# Side-chain changes in a minibinder against a RES domain protein

The starting design was a 94-residue minibinder that lay against a RES domain protein from Desulfovibrionaceae, touching it with two helices and the loop between them. All structures and binding effects here were computed rather than measured, and may be mistaken.

Target sequence: MRAFRIVQTRRVATCLDGEGARRAGGRWNSKGKPVTYTGTNIALCHLEILVHMPGTDLTLLPFSIMEVDVPDELVIPLDLSLLPEDWKSPENAECKRLGDAWLDAADSVGLLVPSAVVPMENNLLLNPGHPGFKAVNPLPPLPIHFDPRLFAGRK

Starting design: GLSKKERKEVKELLRRYKKVILNPLKLQHIPEYDKSGWISPEDLFELAIDKFLEVAKKLGYGDKDPKKYKKKLMKSIPEGEEKAKKILDEIINN

Computed backbone of the complex, before any changes:
């Protein structure tokens, strides 16, 4: 399975360590739990960054994209029947509980979760604390340039 | 030095970097923007500050210790947007 993460170019060496999510929390994790957020396609990665940094002109800073290959047998899908109807709400407690439980149990290296931005598509969570995490295969990072029109007319 | 036109262009670029530094500080108080795992505001601050100071050297600001100013700006981030803004504006208007 292929997944992608856009990261500041000077952070490519540590972009899979889950430290950003550990410090800040995320939709699928409480603070204190390292987890790496990746998208299942490059366009989705753009959207995820843009919705979290509104009004911030990222064309001024160098970014790279990291592609990872994860063995399919190390990935499980989230059981969507566990999601409440309001799962897309900000700071959804049930989403955090489900992600925390997956991390604590070390059930798999990866967890496919729906994107709140594009719910018909998935993001892939990676657990850097999982014993099998070394099977995650990062490819050489490539520079990426945001199209300036993504920021045109924003405020 | 710089011509009047060049100095104006450098100041405009500094104002663009100033917005990149200050905007994530504003977002820290809005839960859905600061808690994602997709992008770290702290990492953005450091990189944007480095770029800001690199450009500021063209106005003669870099005649002093740039590491000292980076430390001052990074230290201002937990103290809030207004302290960081004051330091950045002093550099732009110097």
């Amino acid at each position: 399975m292929r997944a992608f993460r856009i990261v500041q170019t000077r952070r490519v060496a540590t972009c899979l360590d889950g430290e950003g999510a550990r410090r800040a929390g995320g939709r699928w994790n409480s603070k204190g739990k390292p987890v790496t957020y990746t998208g299942t396609n490059i366009a989705l990665c753009h959207l995820e960054i843009l919705v979290h940094m509104p009004g911030t002109d990222l064309t001024l800073l160098p970014f790279s994209i990291m592609e990872v290959d994860v063995p399919d047998e190390l990935v499980i899908p989230l059981d969507l029947s566990l999601l409440p109807e309001d799962w897309k709400s900000p700071e959804n407690a049930e989403c955090k509980r489900l992600g925390d439980a997956w991390l604590d149990a070390a059930d798999s290296v990866g967890l496919l979760v729906p994107s709140a931005v594009v719910p018909m598509e998935n993001n892939l969570l990676l657990n850097p604390g999982h014993p099998g995490f070394k099977a995650v295969n990062p490819l050489p990072p490539l520079p990426i340039h945001f199209d300036p029109r993504l920021f045109a007319g924003r405020k | 030095g710089l011509s009047k036109k060049e100095r104006k262009e450098v100041k405009e670029l500094l104002r663009r970097y100033k917005k990149v530094i200050l905007n994530p500080l504003k977002l820290q108080h809005i839960p859905e923007y600061d808690k994602s795992g997709w992008i770290s505001p702290e990492d953005l601050f450091e990189l944007a500050i480095d770029k800001f100071l690199e450009v500021a050297k063209k106005l003669g600001y870099g005649d002093k210790d740039p590491k000292k100013y980076k430390k001052k700006l990074m230290k201002s981030i937990p103290e809030g947007e207004e302290k960081a803004k004051k330091i950045l504006d002093e550099i732009i208007n110097n």

On the binder's first helix, R16, Y17 and V20 met the target around D57, L60 and L61. In the loop, binder W38 rested against target Y37, T38, G39, E48 and N123. The second helix set L44 and L47 near target L61, while its D43, E46 and D50 formed salt bridges with target R10 or R11.

## Trial 1: E32L and W38T

Binding was modelled for E32L with W38T, which hurt it greatly relative to the starting design. In the binder's loop, L32 only grazed target P90, where E32 had rested. T38 reached target R5 and still touched Y37 and T38 on the target strand, but lost tryptophan's contacts with G39, E48 and N123. Losing the large ring was a plausible cause, though the changes were not separated. Neither was kept.

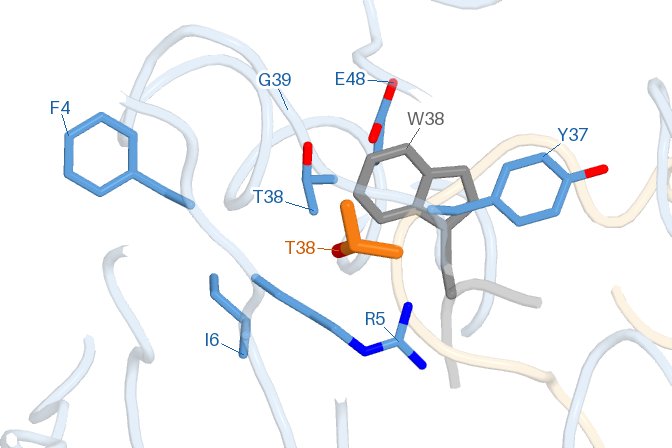
W38T beside target R5, Y37, T38, G39 and E48, with the old side chain gray, the new one orange and target residues blue. Each close-up shows one of several predicted models, with close polar atoms joined by dashes; the description keeps to bonds found in a majority of the models.

## Trial 2: D43F

D43F was predicted to strongly disfavor complex formation. On the second helix, D43 had made a salt bridge with target R11 and a backbone hydrogen bond to target Q8. With phenylalanine, the binder could not be placed reliably, so no new contacts explained the result. A bulky ring may have fitted poorly in this polar spot. The change was dropped.

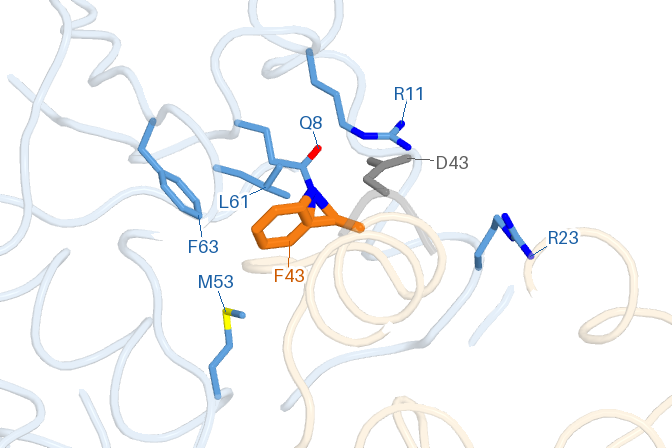
D43F with target Q8, R11, R23, M53, L61 and F63.

## Trial 3: W38F

Predicted binding to the target under W38F was preserved. Phenylalanine covered the same target residues as tryptophan, Y37, T38, G39, E48 and N123, without the hydrogen bond to E48. Binder I39 also reached target I49, and binder E42 paired with target R23. Aromatic packing therefore seemed more important here than the hydrogen bond. The starting design remained the running best.

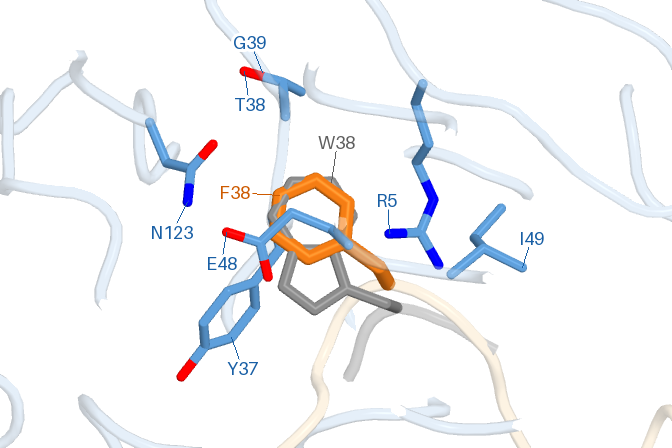
W38F among target Y37, T38, G39, E48 and N123.

## Trial 4: Y17K

Computed affinity following Y17K turned out far lower. On the first helix, Y17 had lain against target L60 and hydrogen-bonded to its backbone. The lysine variant gave no dependable pose and was discarded. A flexible, charged side chain probably could not replace a ring that both covered the leucine and held a hydroxyl near its backbone.

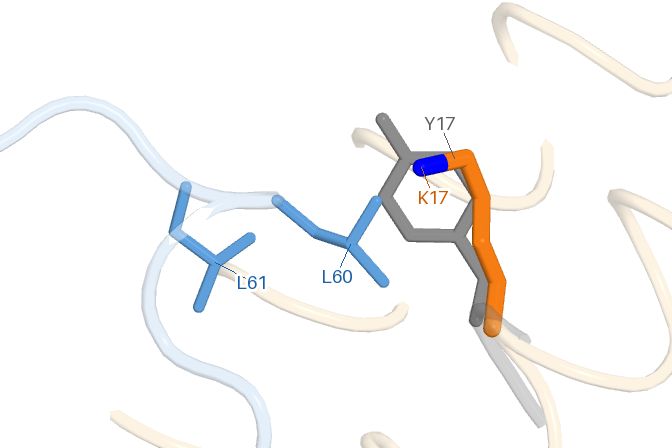
Y17K, with the variant laid onto the earlier design's pose, beside target L60 and L61.

## Trial 5: G37D and W38Q

Binding was evaluated for G37D with W38Q, which hurt it in the prediction. Binder D37 kept the backbone hydrogen bond to target R5 and touched target Y37. Binder Q38 hydrogen-bonded to target E48 and R5 and touched C45, but gave up tryptophan's broad packing. Keeping the E48 bond apparently did not suffice, although the aspartate may have shared the blame. The pair was set aside.

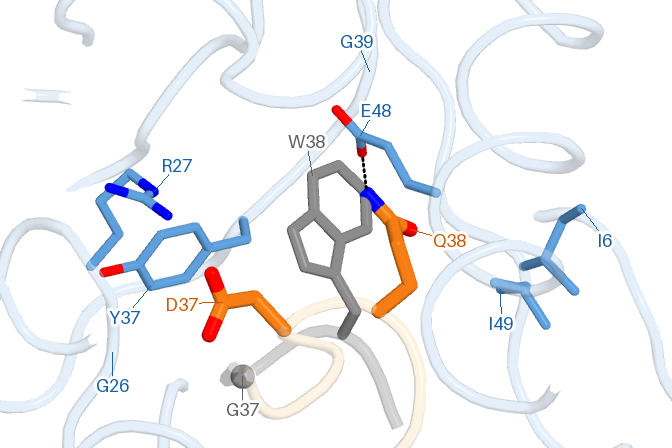
G37D and W38Q with target G26, R27, Y37, G39 and E48.

## Trial 6: E32D

E32D likely left complex formation unaffected, according to the prediction. The shorter acid rested on target P90 just as glutamate had, suggesting that this loop contact did not depend on the extra reach. The running best stayed the same.

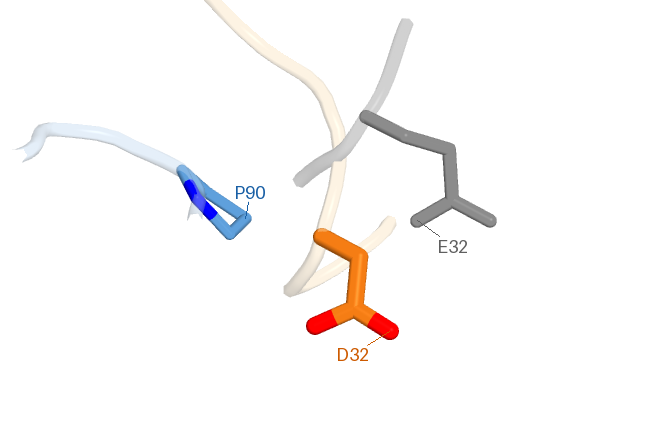
E32D beside target P90, with the old binder laid onto the new pose.

## Trial 7: Y33N and D50I

Modelled binding under Y33N and D50I was severely impaired. Binder Y33 had touched target P54, whereas N33 made backbone hydrogen bonds with target A24 and G26. On the second helix, I50 traded the salt bridge with target R10 for packing against L60 and L61. The binder shifted, and its R16 and Y17 lost their bonds to target D57 and L60. The new contacts apparently did not repay these losses, and neither change was kept.

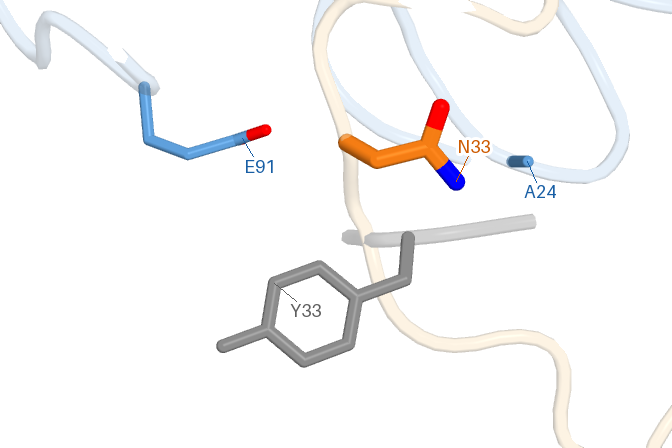
Y33N with target A24 and E91, the old binder laid onto the new pose.

## Trial 8: W38F and L47D

Predicted affinity following W38F and L47D turned out higher. Binder F38 retained the aromatic packing. On the second helix, L47 had lain against target Q8, R10, L61 and P62; D47 hydrogen-bonded to Q8 and formed salt bridges with R10 and R11. Since W38F alone had been neutral, the gain probably came from placing an acid beside those arginines. Both changes were carried forward in the new running best.

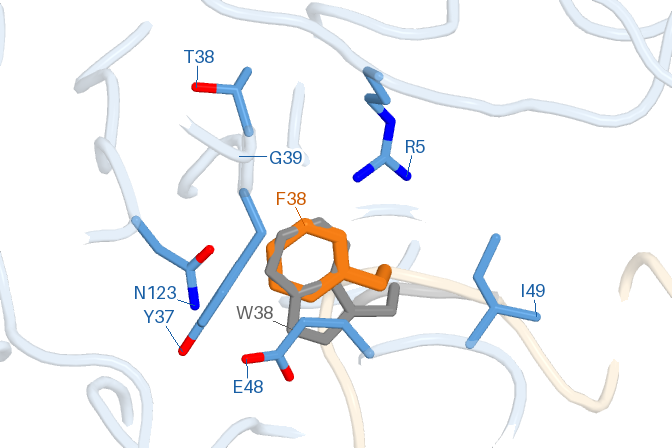
W38F with target R5, Y37, T38, G39, E48, I49 and N123.

## Trial 9: P24I

Binding was computed for P24I, which helped it. In the running best, this first-helix proline only brushed target M53, and isoleucine made similarly faint contact with M53 and T56. Elsewhere, binder V20, K35 and K51 gained contact with target D57, A24 and P62, respectively, while binder D43 lost its backbone bond to target Q8. The local contacts explained little; removing a proline may have let the helix settle. P24I joined the running best.

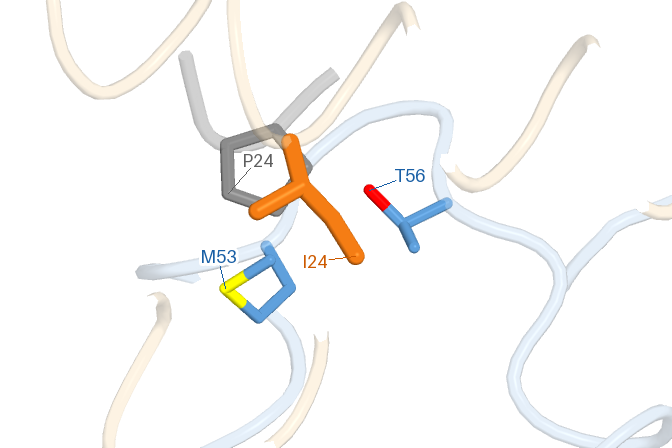
P24I beside target M53 and T56.

## Trial 10: Y33S and D34E

Y33S with D34E was predicted to leave complex formation about the same. In the running best, binder Y33 bonded to the backbone of target H52, and binder D34 engaged target R27, H52, P90 and E91. Afterwards, S33 took up P90 and E91, while E34 made a backbone bond to H52. This exchange of partners may have offset the lost salt bridge with R27. The pair was not adopted.

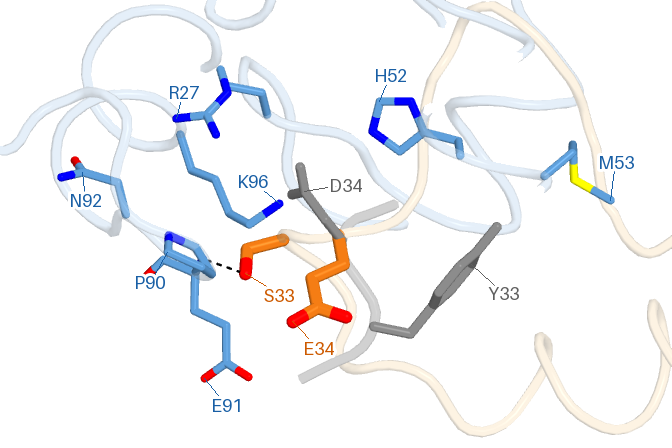
Y33S and D34E near target R27, H52, P90 and E91.

## Trial 11: G37Y and D50W

Expected binding under G37Y and D50W was impaired. The binder's new tyrosine kept the backbone bond to target R5 and added contacts with target G25, G26, R27 and Y37. W50, however, only skimmed target R10, where D50 had formed a salt bridge, and the binder's loop lost contacts with target E91. The lost charge pair may have outweighed the added packing, but neither change was tested alone. Both were dropped.

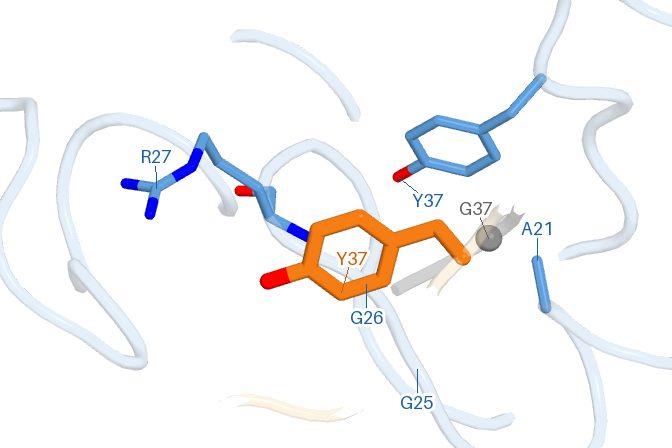
G37Y with target A21, G25, G26, R27 and Y37.

## Trial 12: D43M

Modelled affinity following D43M turned out essentially unchanged. Methionine gave up the aspartate's salt bridges with target R11 and R23, but still lay along R11 and reached target E19. The charge at binder position 43 thus seemed dispensable in this design, perhaps because binder E46 and D47 also paired with R11. The running best retained D43.

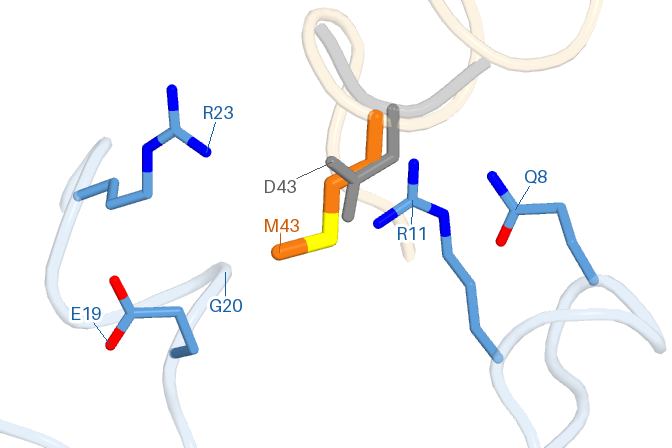
D43M among target Q8, R11, E19, G20 and R23.

## Trial 13: I24K and S40R

Binding was modelled for I24K with S40R, which hurt it. K24 made no lasting target contact, losing isoleucine's light touch on M53 and T56. In the loop, S40 had grazed target R23; R40 paired with target D17 and touched G20, but sat near the positive R11. Binder Y33 and D34 also lost their hydrogen bonds to target H52. Repulsion or a disturbed loop could have contributed, and the pair was not kept.

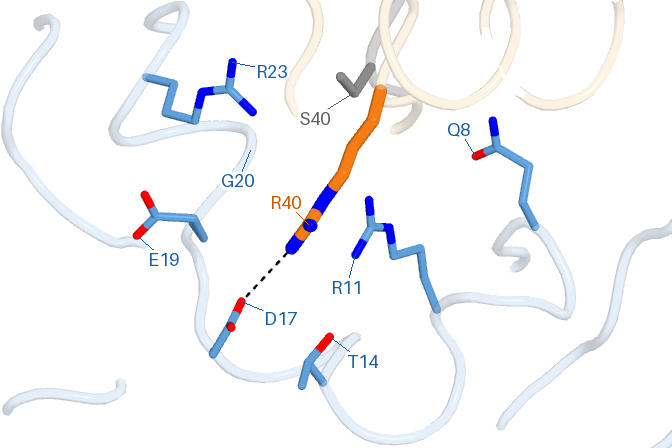
S40R near target R11, D17, G20 and R23.

## Trial 14: D43H and L44S

D43H with L44S likely disfavored complex formation, as computed. H43 still touched target R11 but lacked the salt bridges. Binder L44 had nestled against target Q8, M53, L58 and L61, whereas S44 only hydrogen-bonded to Q8. As D43M had been tolerated, uncovering this hydrophobic patch was the likelier cause, though histidine could not be excluded. The running best stood.

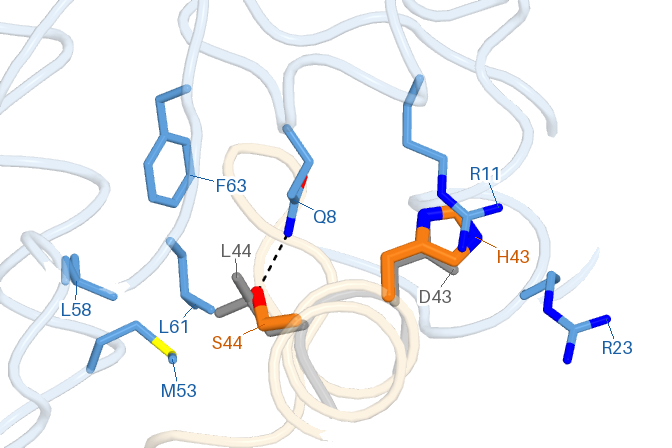
D43H and L44S with target Q8, R11, R23, M53, L58 and L61.

## Trial 15: D34F

Predicted binding under D34F was impaired. The loop aspartate had made a salt bridge with target R27 and hydrogen bonds to H52 and the backbone of E91. Phenylalanine lay against target M53 instead, and binder Y33 and K35 lost hydrogen bonds too. The polar network seemed worth more than the hydrophobic contact, despite the nearby negative charge of target E91. D34 was retained.

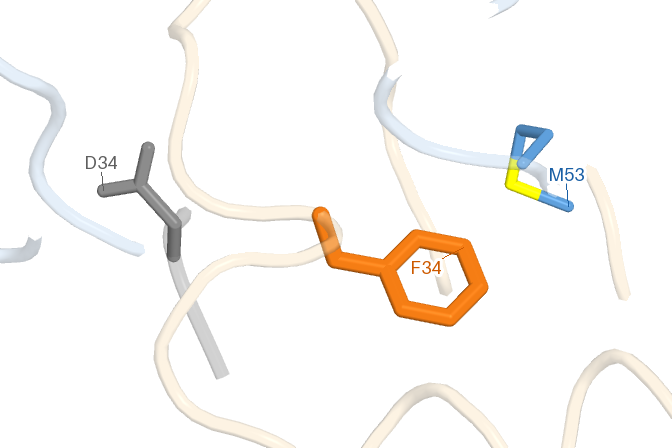
D34F beside target M53, with the old binder laid onto the new pose.

## Trial 16: F38G

Computed affinity following F38G turned out far lower. Glycine lost the ring's packing against target Y37, T38, G39, E48 and N123 and hardly reached R5. The pose shifted, breaking hydrogen bonds from binder N23 to target P54 and T56, and from binder Y33 to target H52. This single change suggested that the ring anchored the loop, although glycine's flexibility may also have mattered. It was discarded.

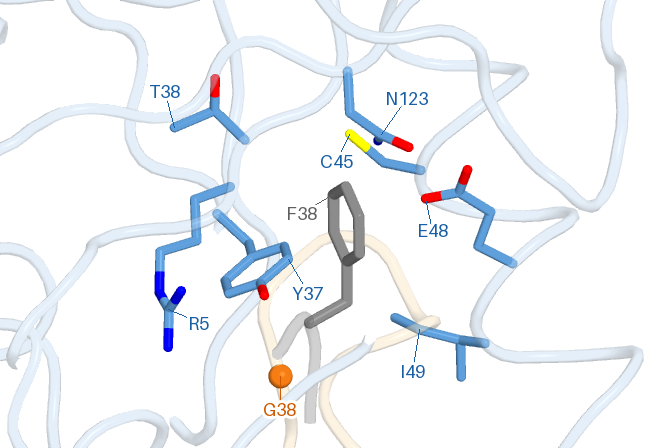
F38G with target R5, Y37, T38, E48 and N123.

## The final design and what the target favored

The overall best design carried P24I, W38F and L47D. It was predicted to bind far better than the start, and its interface was modelled with confidence.

Final design: GLSKKERKEVKELLRRYKKVILNILKLQHIPEYDKSGFISPEDLFEDAIDKFLEVAKKLGYGDKDPKKYKKKLMKSIPEGEEKAKKILDEIINN

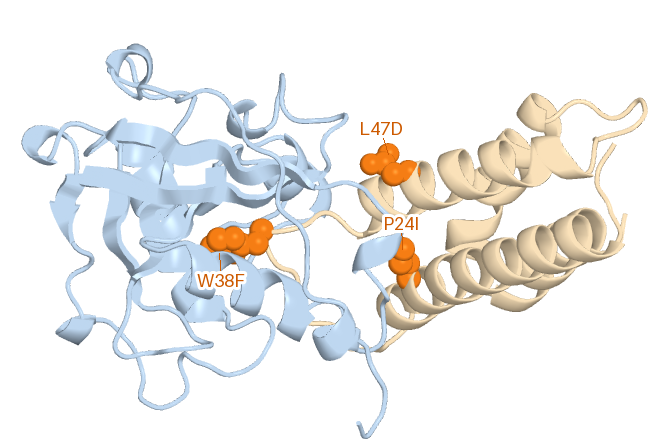
The whole final complex, with the target pale blue, the binder pale orange and side chains that differ from the start as orange spheres.

The predictions favored an aromatic ring at binder position 38, either phenylalanine or tryptophan, against the target surface around Y37 and E48. They also favored acids on the second helix facing target R10 and R11, most clearly at position 47 and probably at 50. Binder position 43 accepted aspartate or methionine.

On the first helix, the preference was for tyrosine at 17, against target L60, and isoleucine over proline at 24. Binder position 44 appeared to need a hydrophobic side chain for target M53, L58 and L61, while position 34 suited an acid near target R27 and H52.

The predictions argued against small or non-aromatic polar residues at binder position 38, lysine at 17, and phenylalanine at 34 or 43. Less certainly, because the changes came in pairs, they discouraged hydrophobic residues at 50, serine at 44 and added positive charge beside target R11.